Reading a minibinder interface on a hydroxysteroid dehydrogenase

A tyrosine, offering both an aromatic ring and a hydroxyl, sits on a helix beside a loop rich in glycine and serine. It marks our site on the target, 3-beta hydroxysteroid dehydrogenase from Actinomycetes. Every structure and binding outcome here comes from computation, and none from measurement.

The target sequence: MRLTDRVAVVTGGTSGIGRAVAQRLLDEGAAAVVITGRDARRGAEVADQLGKHAHFRAQDVVREEQWPALLDEVIGRFGRLDVLVNNAGSSGGDEPQDPAGTTLPHWRTIMADNLDSVFLGCRAAVAVMGRATPGSIVNMSSTAALMSTPRFVAYGAAKAAVTHLTRSVAVHCARAGLTLRCNSVHPAMIDTELGASLLQQFDADPQRARDGYLTRVPLGELGRPEDVAGAVAYLASDDSRYVTGTQLVVSGGLGA

The starting minibinder, 85 residues long: GPRLSPARLTFALLRDLAEEGFSEDDLDDLLLGYIIFIQWGDVKLDPDGSNNNTYDHFERVARQVLDPAQVERVRALIERFRAAE

In silico complex, binder last:
Amino acid sequence: MRLTDRVAVVTGGTSGIGRAVAQRLLDEGAAAVVITGRDARRGAEVADQLGKHAHFRAQDVVREEQWPALLDEVIGRFGRLDVLVNNAGSSGGDEPQDPAGTTLPHWRTIMADNLDSVFLGCRAAVAVMGRATPGSIVNMSSTAALMSTPRFVAYGAAKAAVTHLTRSVAVHCARAGLTLRCNSVHPAMIDTELGASLLQQFDADPQRARDGYLTRVPLGELGRPEDVAGAVAYLASDDSRYVTGTQLVVSGGLGA
Amino acid sequence: GPRLSPARLTFALLRDLAEEGFSEDDLDDLLLGYIIFIQWGDVKLDPDGSNNNTYDHFERVARQVLDPAQVERVRALIERFRAAE
């Protein structure tokens, strides 16, 4: 158990990758994992399903004032904060994101959801973490940060900016004498709809070669939320104590 | 045969569009849109066991990245997939 006694916050932790991250940190011995989301009823349900060491806090990650309130409450309740996973974000929905079709208000919404939220989380973490105990910030980005995204320019730009922000926060913390690391994770081809347990029920065909379009993924199969969660757990743990400012791609080889 | 997961159904649709002559660039744009949407849980199972949500999400990505004539071809393919279920 690599996270014994640790306290973590996972934003957007009520579904998909964020939920799998929360589960993995608990499985690694975390004393508390606080998941956040906008829907209080769903959040309470998910925290109950994750068990007695999972806790839910309603949060809108783009509301600046909610960040000090959240982190101070976690420290007040659990005595420490060791891990922040900035996972919350959005796809940008159905509105166009090509260069000509992206409106400035829509661009700003996507930047707020995917970049400003990560900045606000990093700023709040720098104010309180990495002093009494070592800390780790893990920023959820995307392989979209690392390739052209001609039909999704706002999303790609936001995720690319998270990459740069991660490097800058990492170096800042090191220079400031904080024991606070900052790294990003870049998923692609992760099947978040079903989770690991449900995928086994639907996938009766183990022959990956029959889906010819999966040839773009060198490992020949889709990843699972648990594959991303494993990378996050590594970056949250002391196994990565010399890893800061880096990008960890979890893509089955897509983009390599 | 076994019911395909949303991801595998999406890849089956992409494969058939490739066989219909959609360009590599169009297929890559569709795939990228799908990757973005699944990261945020935008593709969900239908409670009744149908594939309606998966088809709806695929068409929504197509509307973002393809022209209207191409979208109509995607809709026709989806209709053929529904008929085969």

That tyrosine is target Y155. The binder's second helix lies against it, with the first and third helices making further contacts. We rank a series of variants, each made by mutating the current lead, the best binder design so far.

1. Binder E24 forms a salt bridge with target R216, F37 rests on target S91 and G93, and V65 on target R151 and F152. Would you expect E24Y+F37L+V65E to bind less well than the starting design? Yes, far weaker binding is predicted, and the variant cannot be placed reliably. Removing a salt bridge and putting a charge against an aromatic ring may both hurt.

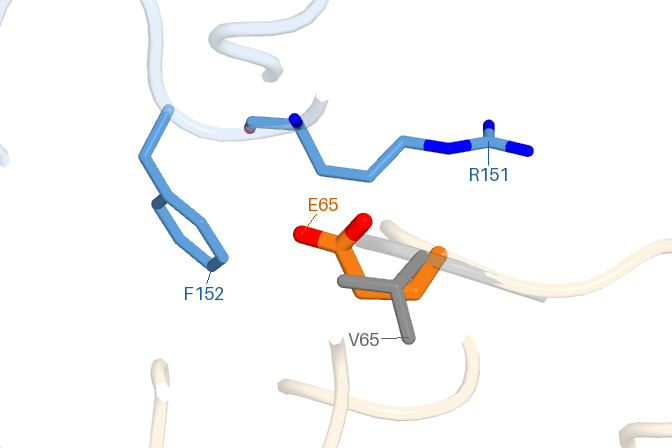
V65E near target R151 and F152, overlaid on the earlier design's pose, with the old side chain gray, the new one orange and target residues blue. Only one of the repeated predictions is pictured each time, with dashes for its possible hydrogen bonds; the text counts only contacts that most of the models share.

2. Binder F11 nestles among target M189, Y213, L214 and L222. Suppose I claim that F11D makes a better binder: do you agree? You should disagree, as it is predicted to bind worse. No dependable pose emerges, but burying a carboxylate in this hydrophobic patch is probably costly.

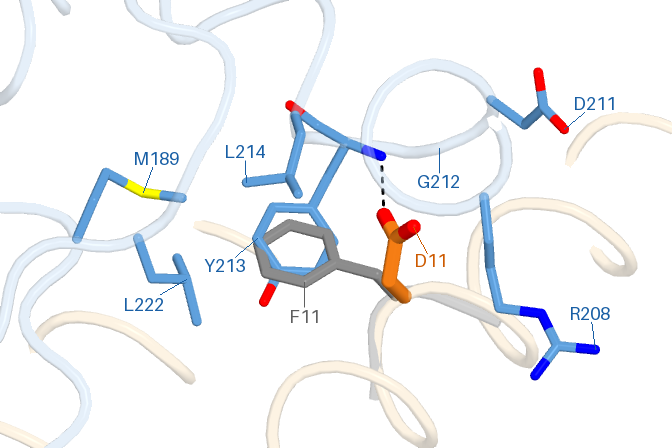
F11D with target M189, Y213, L214 and L222.

3. Binder W40 lies along target residues 87 to 91 and Y155, hydrogen bonding to that tyrosine and the S90 backbone. Can you tell me whether W40H should keep, gain or lose binding? It is predicted to gain, and becomes the current lead. Histidine keeps both bonds and adds one to the target G89 backbone, although binder Q39 loses its bond to Y155. A compact polar ring seems to suit this loop.

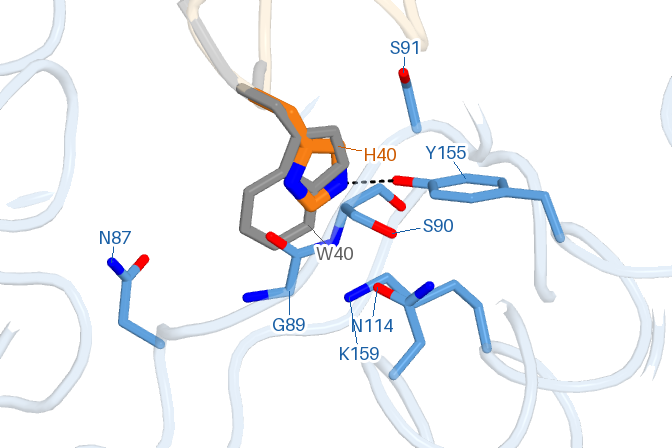
W40H with target G89, S90, S91 and Y155.

4. Binder F11 occupies its hydrophobic patch, I36 touches target S91, F152 and Y155, and R60 pairs with target D94. Briefly, what does F11L+I36V+R60Y do to binding? It is predicted to impair it. L11 misses target M189, V36 misses target F152, and Y60 trades the salt bridge for backbone hydrogen bonds. Binder Q64 and V65 also lose contacts, so a loosened third helix may contribute.

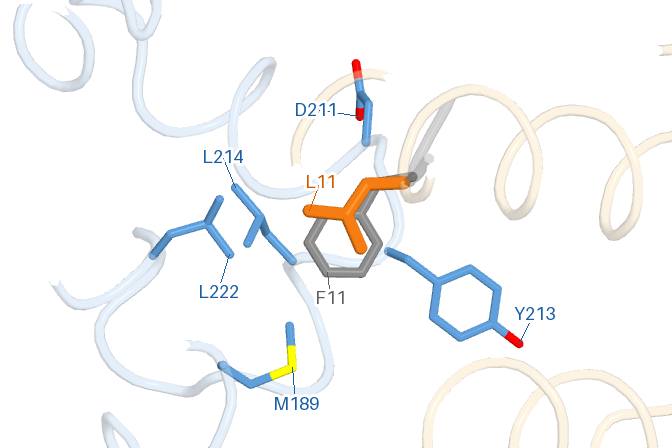
F11L with target M189, Y213, L214 and L222.

5. Binder I35 rests on target A188 and M189, L45 meets target E193 and F202, and A83 has no lasting contact. What is the predicted effect of I35M+L45D+A83R? Neutral, so the current lead stays. M35 keeps the same partners, D45 only grazes target E193, and R83 remains unengaged. The L45 contacts may be dispensable, or offset by new packing from binder I38.

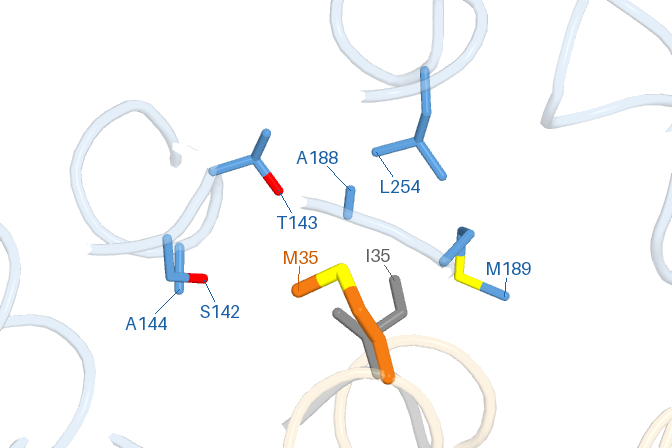
I35M with target S142, T143, A188 and M189.

6. Binder A7 touches target D191 and L222, F11 sits in the adjoining patch, and V43 brushes target E193. Would A7G+F11L+V43G make the binder better? Probably not; modelled binding is worse. G7 exchanges packing for a backbone hydrogen bond to target D191, L11 reaches only target L214 and L222, and G43 stays marginal. Lost packing and the flexibility of two glycines are plausible causes.

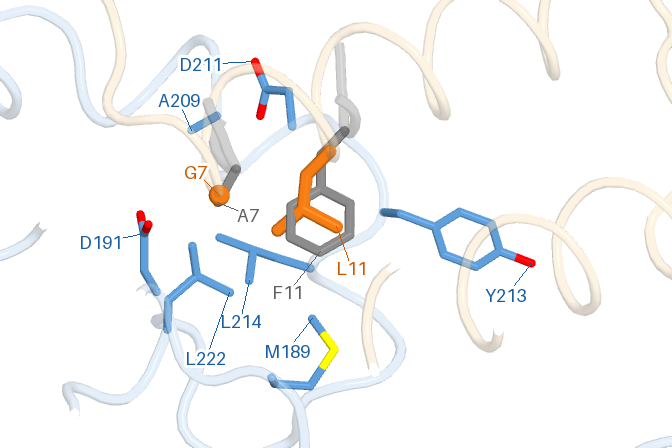
F11L and A7G with target M189, D191, L214 and L222.

7. Binder V65 leans on target R151 and F152. Should we anticipate weaker binding from V65K? Yes, the prediction is far weaker, with no trustworthy pose. This mutation comes alone, so we can attribute the result to it. Lysine probably spoils a nonpolar contact while bringing positive charge toward the target's arginine.

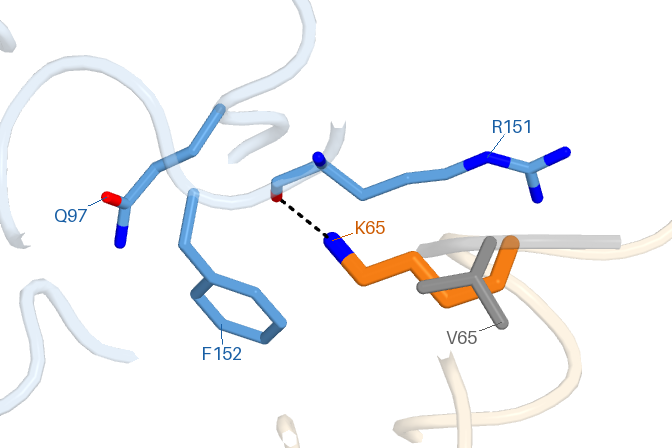
V65K with target Q97, R151 and F152.

8. Binder R3 skims target Q201, F202 and D203, and R15 skims target G212. The claim is that R3T+R15H binds better: agree or disagree? Disagree; predicted binding is about equal, and we keep the current lead. T3 grazes target Q201, while H15 meets target R210, which also gains a salt bridge from binder D16. These peripheral contacts apparently bring little net benefit.

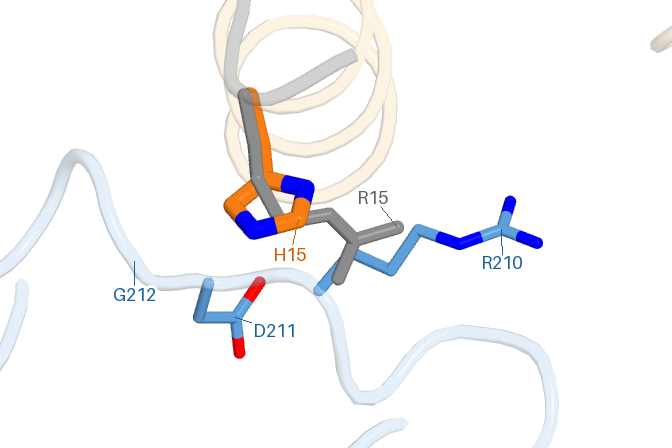
R15H with target R210, D211 and G212.

9. Binder R8 lightly touches target D211 and L214, Q39 hydrogen bonds to the target S141 backbone, and D42 to target S91. Will R8M+Q39L+D42Y keep, gain or lose binding? It is expected to lose a great deal. Its placement is too uncertain to read contacts from, but leucine cannot replace glutamine's hydrogen bond, and tyrosine may crowd the target's loop.

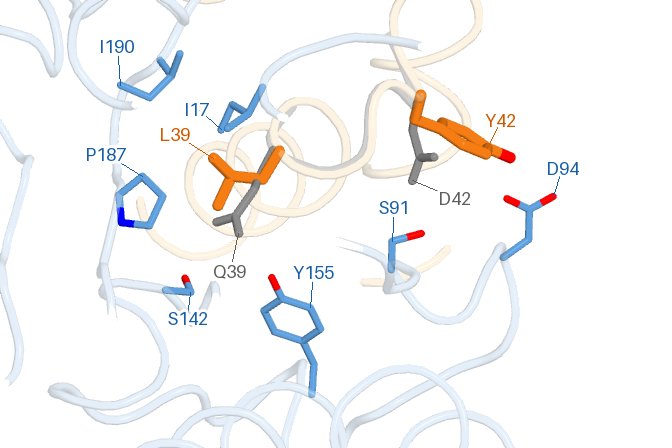
Q39L and D42Y with target I17, S91, D94 and Y155.

10. Binder I35 lies against target A188 and M189, and F37 against target S91 and G93. In brief, how does I35Q+F37R affect binding? It greatly improves predicted binding, and both mutations join the current lead. Q35 keeps the packing and hydrogen bonds to target S142, T143 and the backbones of P187 and M189. R37 bonds to the target G93 backbone and forms a salt bridge with D94. Both seem to satisfy polar groups that hydrophobic side chains cannot, though we cannot divide the credit.

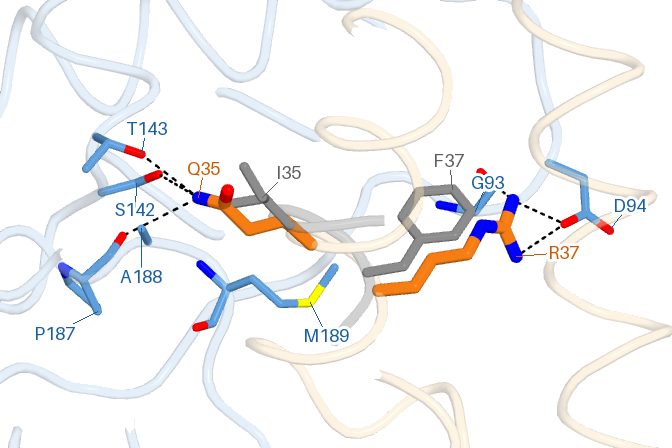
I35Q and F37R with target G93, D94, S142, T143, P187 and M189.

11. Binder L27 touches target Y213, Q35 holds its new hydrogen bonds, and Q39 bonds to the target S141 backbone. What verdict describes the computed effect of L27V+Q35Y+Q39Y? Negative. V27 keeps its partner, and Y39 keeps its bond while adding packing against target I17, Y155 and P187. Y35 packs but makes none of glutamine's hydrogen bonds, which may explain the loss.

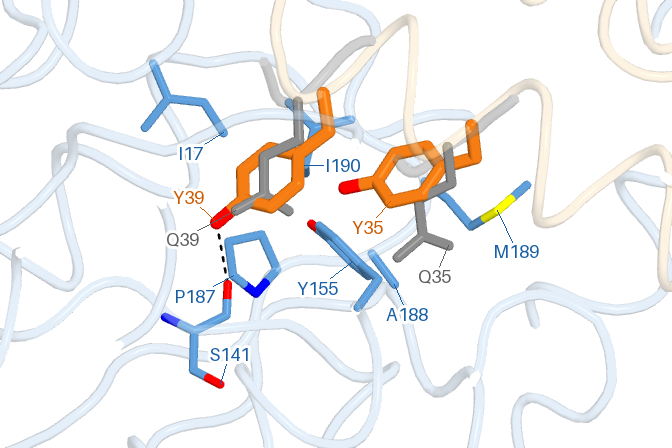
Q39Y and Q35Y with target I17, S141, Y155, A188 and M189.

12. Binder F11, Y34 and I38 all touch target M189, with F11 also covering the rest of its patch and I38 reaching target T192. Would F11L+Y34M+I38F improve the binder? Probably, yes: predicted binding is better, and this becomes the current lead. L11 retains target Y213, L214 and L222, M34 only grazes M189, and F38 rests on M189 while its backbone bonds to T192. Binder T10 gains packing and R15 a salt bridge to target D211, though Q35 loses two bonds. Since F11L also appears in two poorer variants, the gain may depend on its companions.

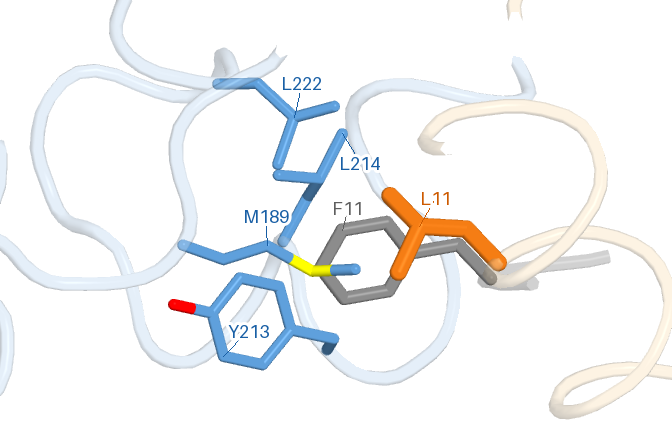
F11L with target M189, Y213, L214 and L222.

13. Binder E24 pairs with target R216, Q39 bonds to the target S141 backbone, and Q64 to target G93, E95 and R151. Would you anticipate poorer binding from E24R+Q39R+Q64E? Yes, far poorer binding is predicted. R24 faces target R216, R39 bonds to target N87 but approaches K159, and E64 hardly engages the loop carrying target D94 and E95. Each new charge lies near its own kind, so repulsion is a likely cause.

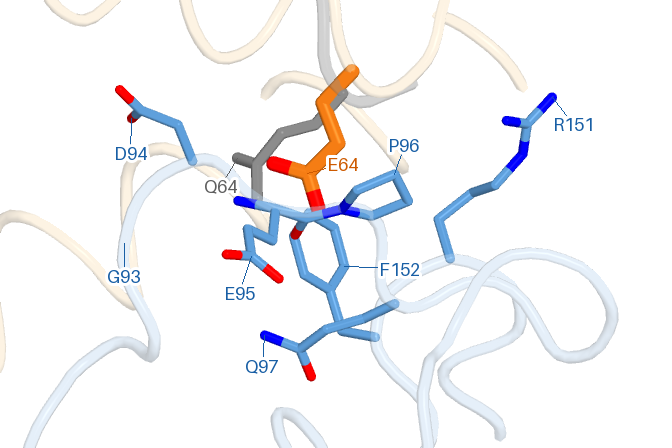
Q64E with target G93, D94, E95 and R151.

14. Binder L4 brushes target L198 and F202, M34 brushes target M189, and D42 bonds to target S91. Do you accept the claim that L4V+M34F+D42Q binds better? You should not; it is modelled to bind worse. V4 loses touch, F34 stays marginal and Q42 keeps the bond, which explains little. The cost may lie elsewhere, as binder R8 loses its salt bridge with target D203, and binder T10 and L31 leave M189.

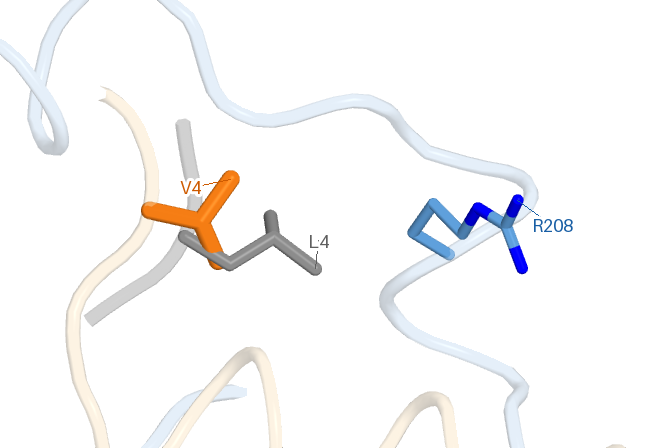
L4V with target R208.

15. Binder Q39 bonds to the target's backbone at S141, and Q64 at G93 and E95. Who can say whether Q39N+Q64R keeps, gains or loses binding? It is predicted to lose. N39 bonds instead to the target's backbone at A188 and I190, and R64 at D94. Glutamine's particular reach may matter at one or both positions.

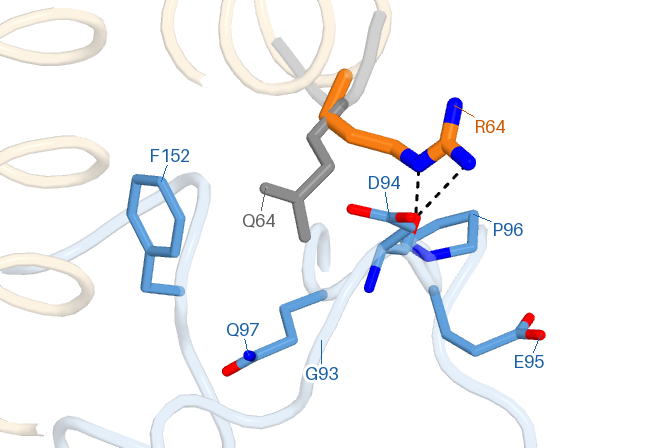
Q64R with target G93, D94, E95 and P96.

16. Binder L31 touches target M189 and Y213, G33 grazes target F152, and H40 links target Y155 to the S90 loop. Briefly, L31V+G33I+H40S and binding? The prediction is severe impairment. V31 loses target M189, I33 presses on target F152, and S40 holds the loop but no longer reaches Y155. Serine is probably too short, although bulk at binder position 33 could also hurt.

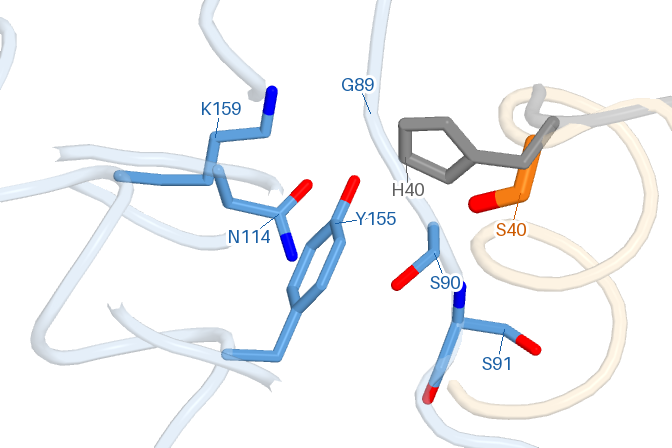
H40S with target G89, S90, S91 and Y155.

17. Binder G33 lies just within reach of target F152, H40 bonds to target S90 and Y155, and R60 pairs with target D94. What is the predicted effect of G33F+H40Q+R60K? Negative, and strongly so. K60 keeps the salt bridge, and Q40 bonds to the loop but loses target Y155. F33 meets target Q97, R151 and F152, while binder Q64 and V65 lose contacts there. Again, either the missing ring or crowding at position 33 could be responsible.

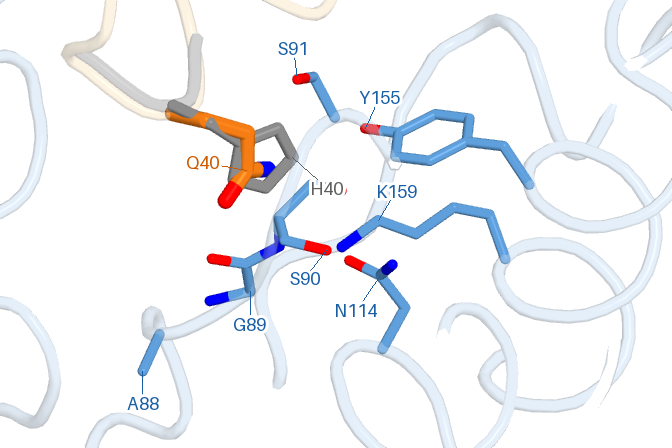
H40Q with target G89, S90, S91 and Y155.

The best design overall comes from round 12. It carries F11L+Y34M+I35Q+F37R+I38F+W40H and is predicted to bind far better than the start, with a confidently modelled interface.

Its sequence: GPRLSPARLTLALLRDLAEEGFSEDDLDDLLLGMQIRFQHGDVKLDPDGSNNNTYDHFERVARQVLDPAQVERVRALIERFRAAE

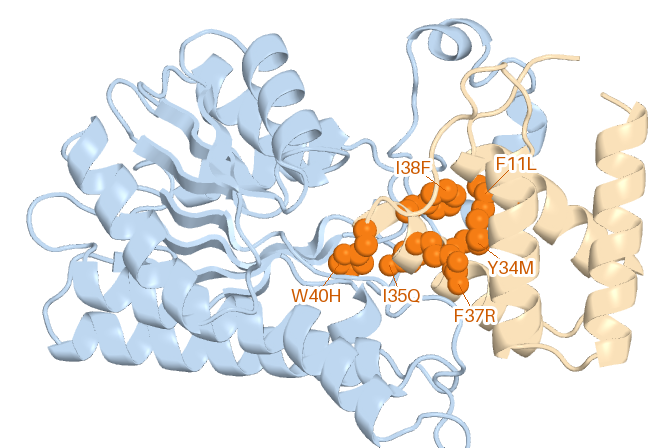
The whole final complex, with the target pale blue, the binder pale orange and side chains that differ from the start as orange spheres.

What, then, does this target want? On the binder's second helix, the predictions favor well-placed polar side chains: histidine at 40 between target Y155 and the S90 loop, glutamine at 39 toward target S141, glutamine at 35 toward target T143, and arginine at 37 beside target D94. Of these, only the histidine's benefit is shown in isolation. On the third helix, they favor keeping binder R60 and Q64 against the target's acidic loop.

Around these bonds, the predictions favor nonpolar packing. Binder positions 11, 31 and 38 cover the target patch around M189 and Y213, while binder L32, I36 and V65 meet target F152.

They argue most directly against aspartate at binder position 11 and lysine at 65. On the evidence of combined mutations, they also discourage like charges near target R216, K159 and D94, and bulk at binder position 33 together with loss of the ring at 40.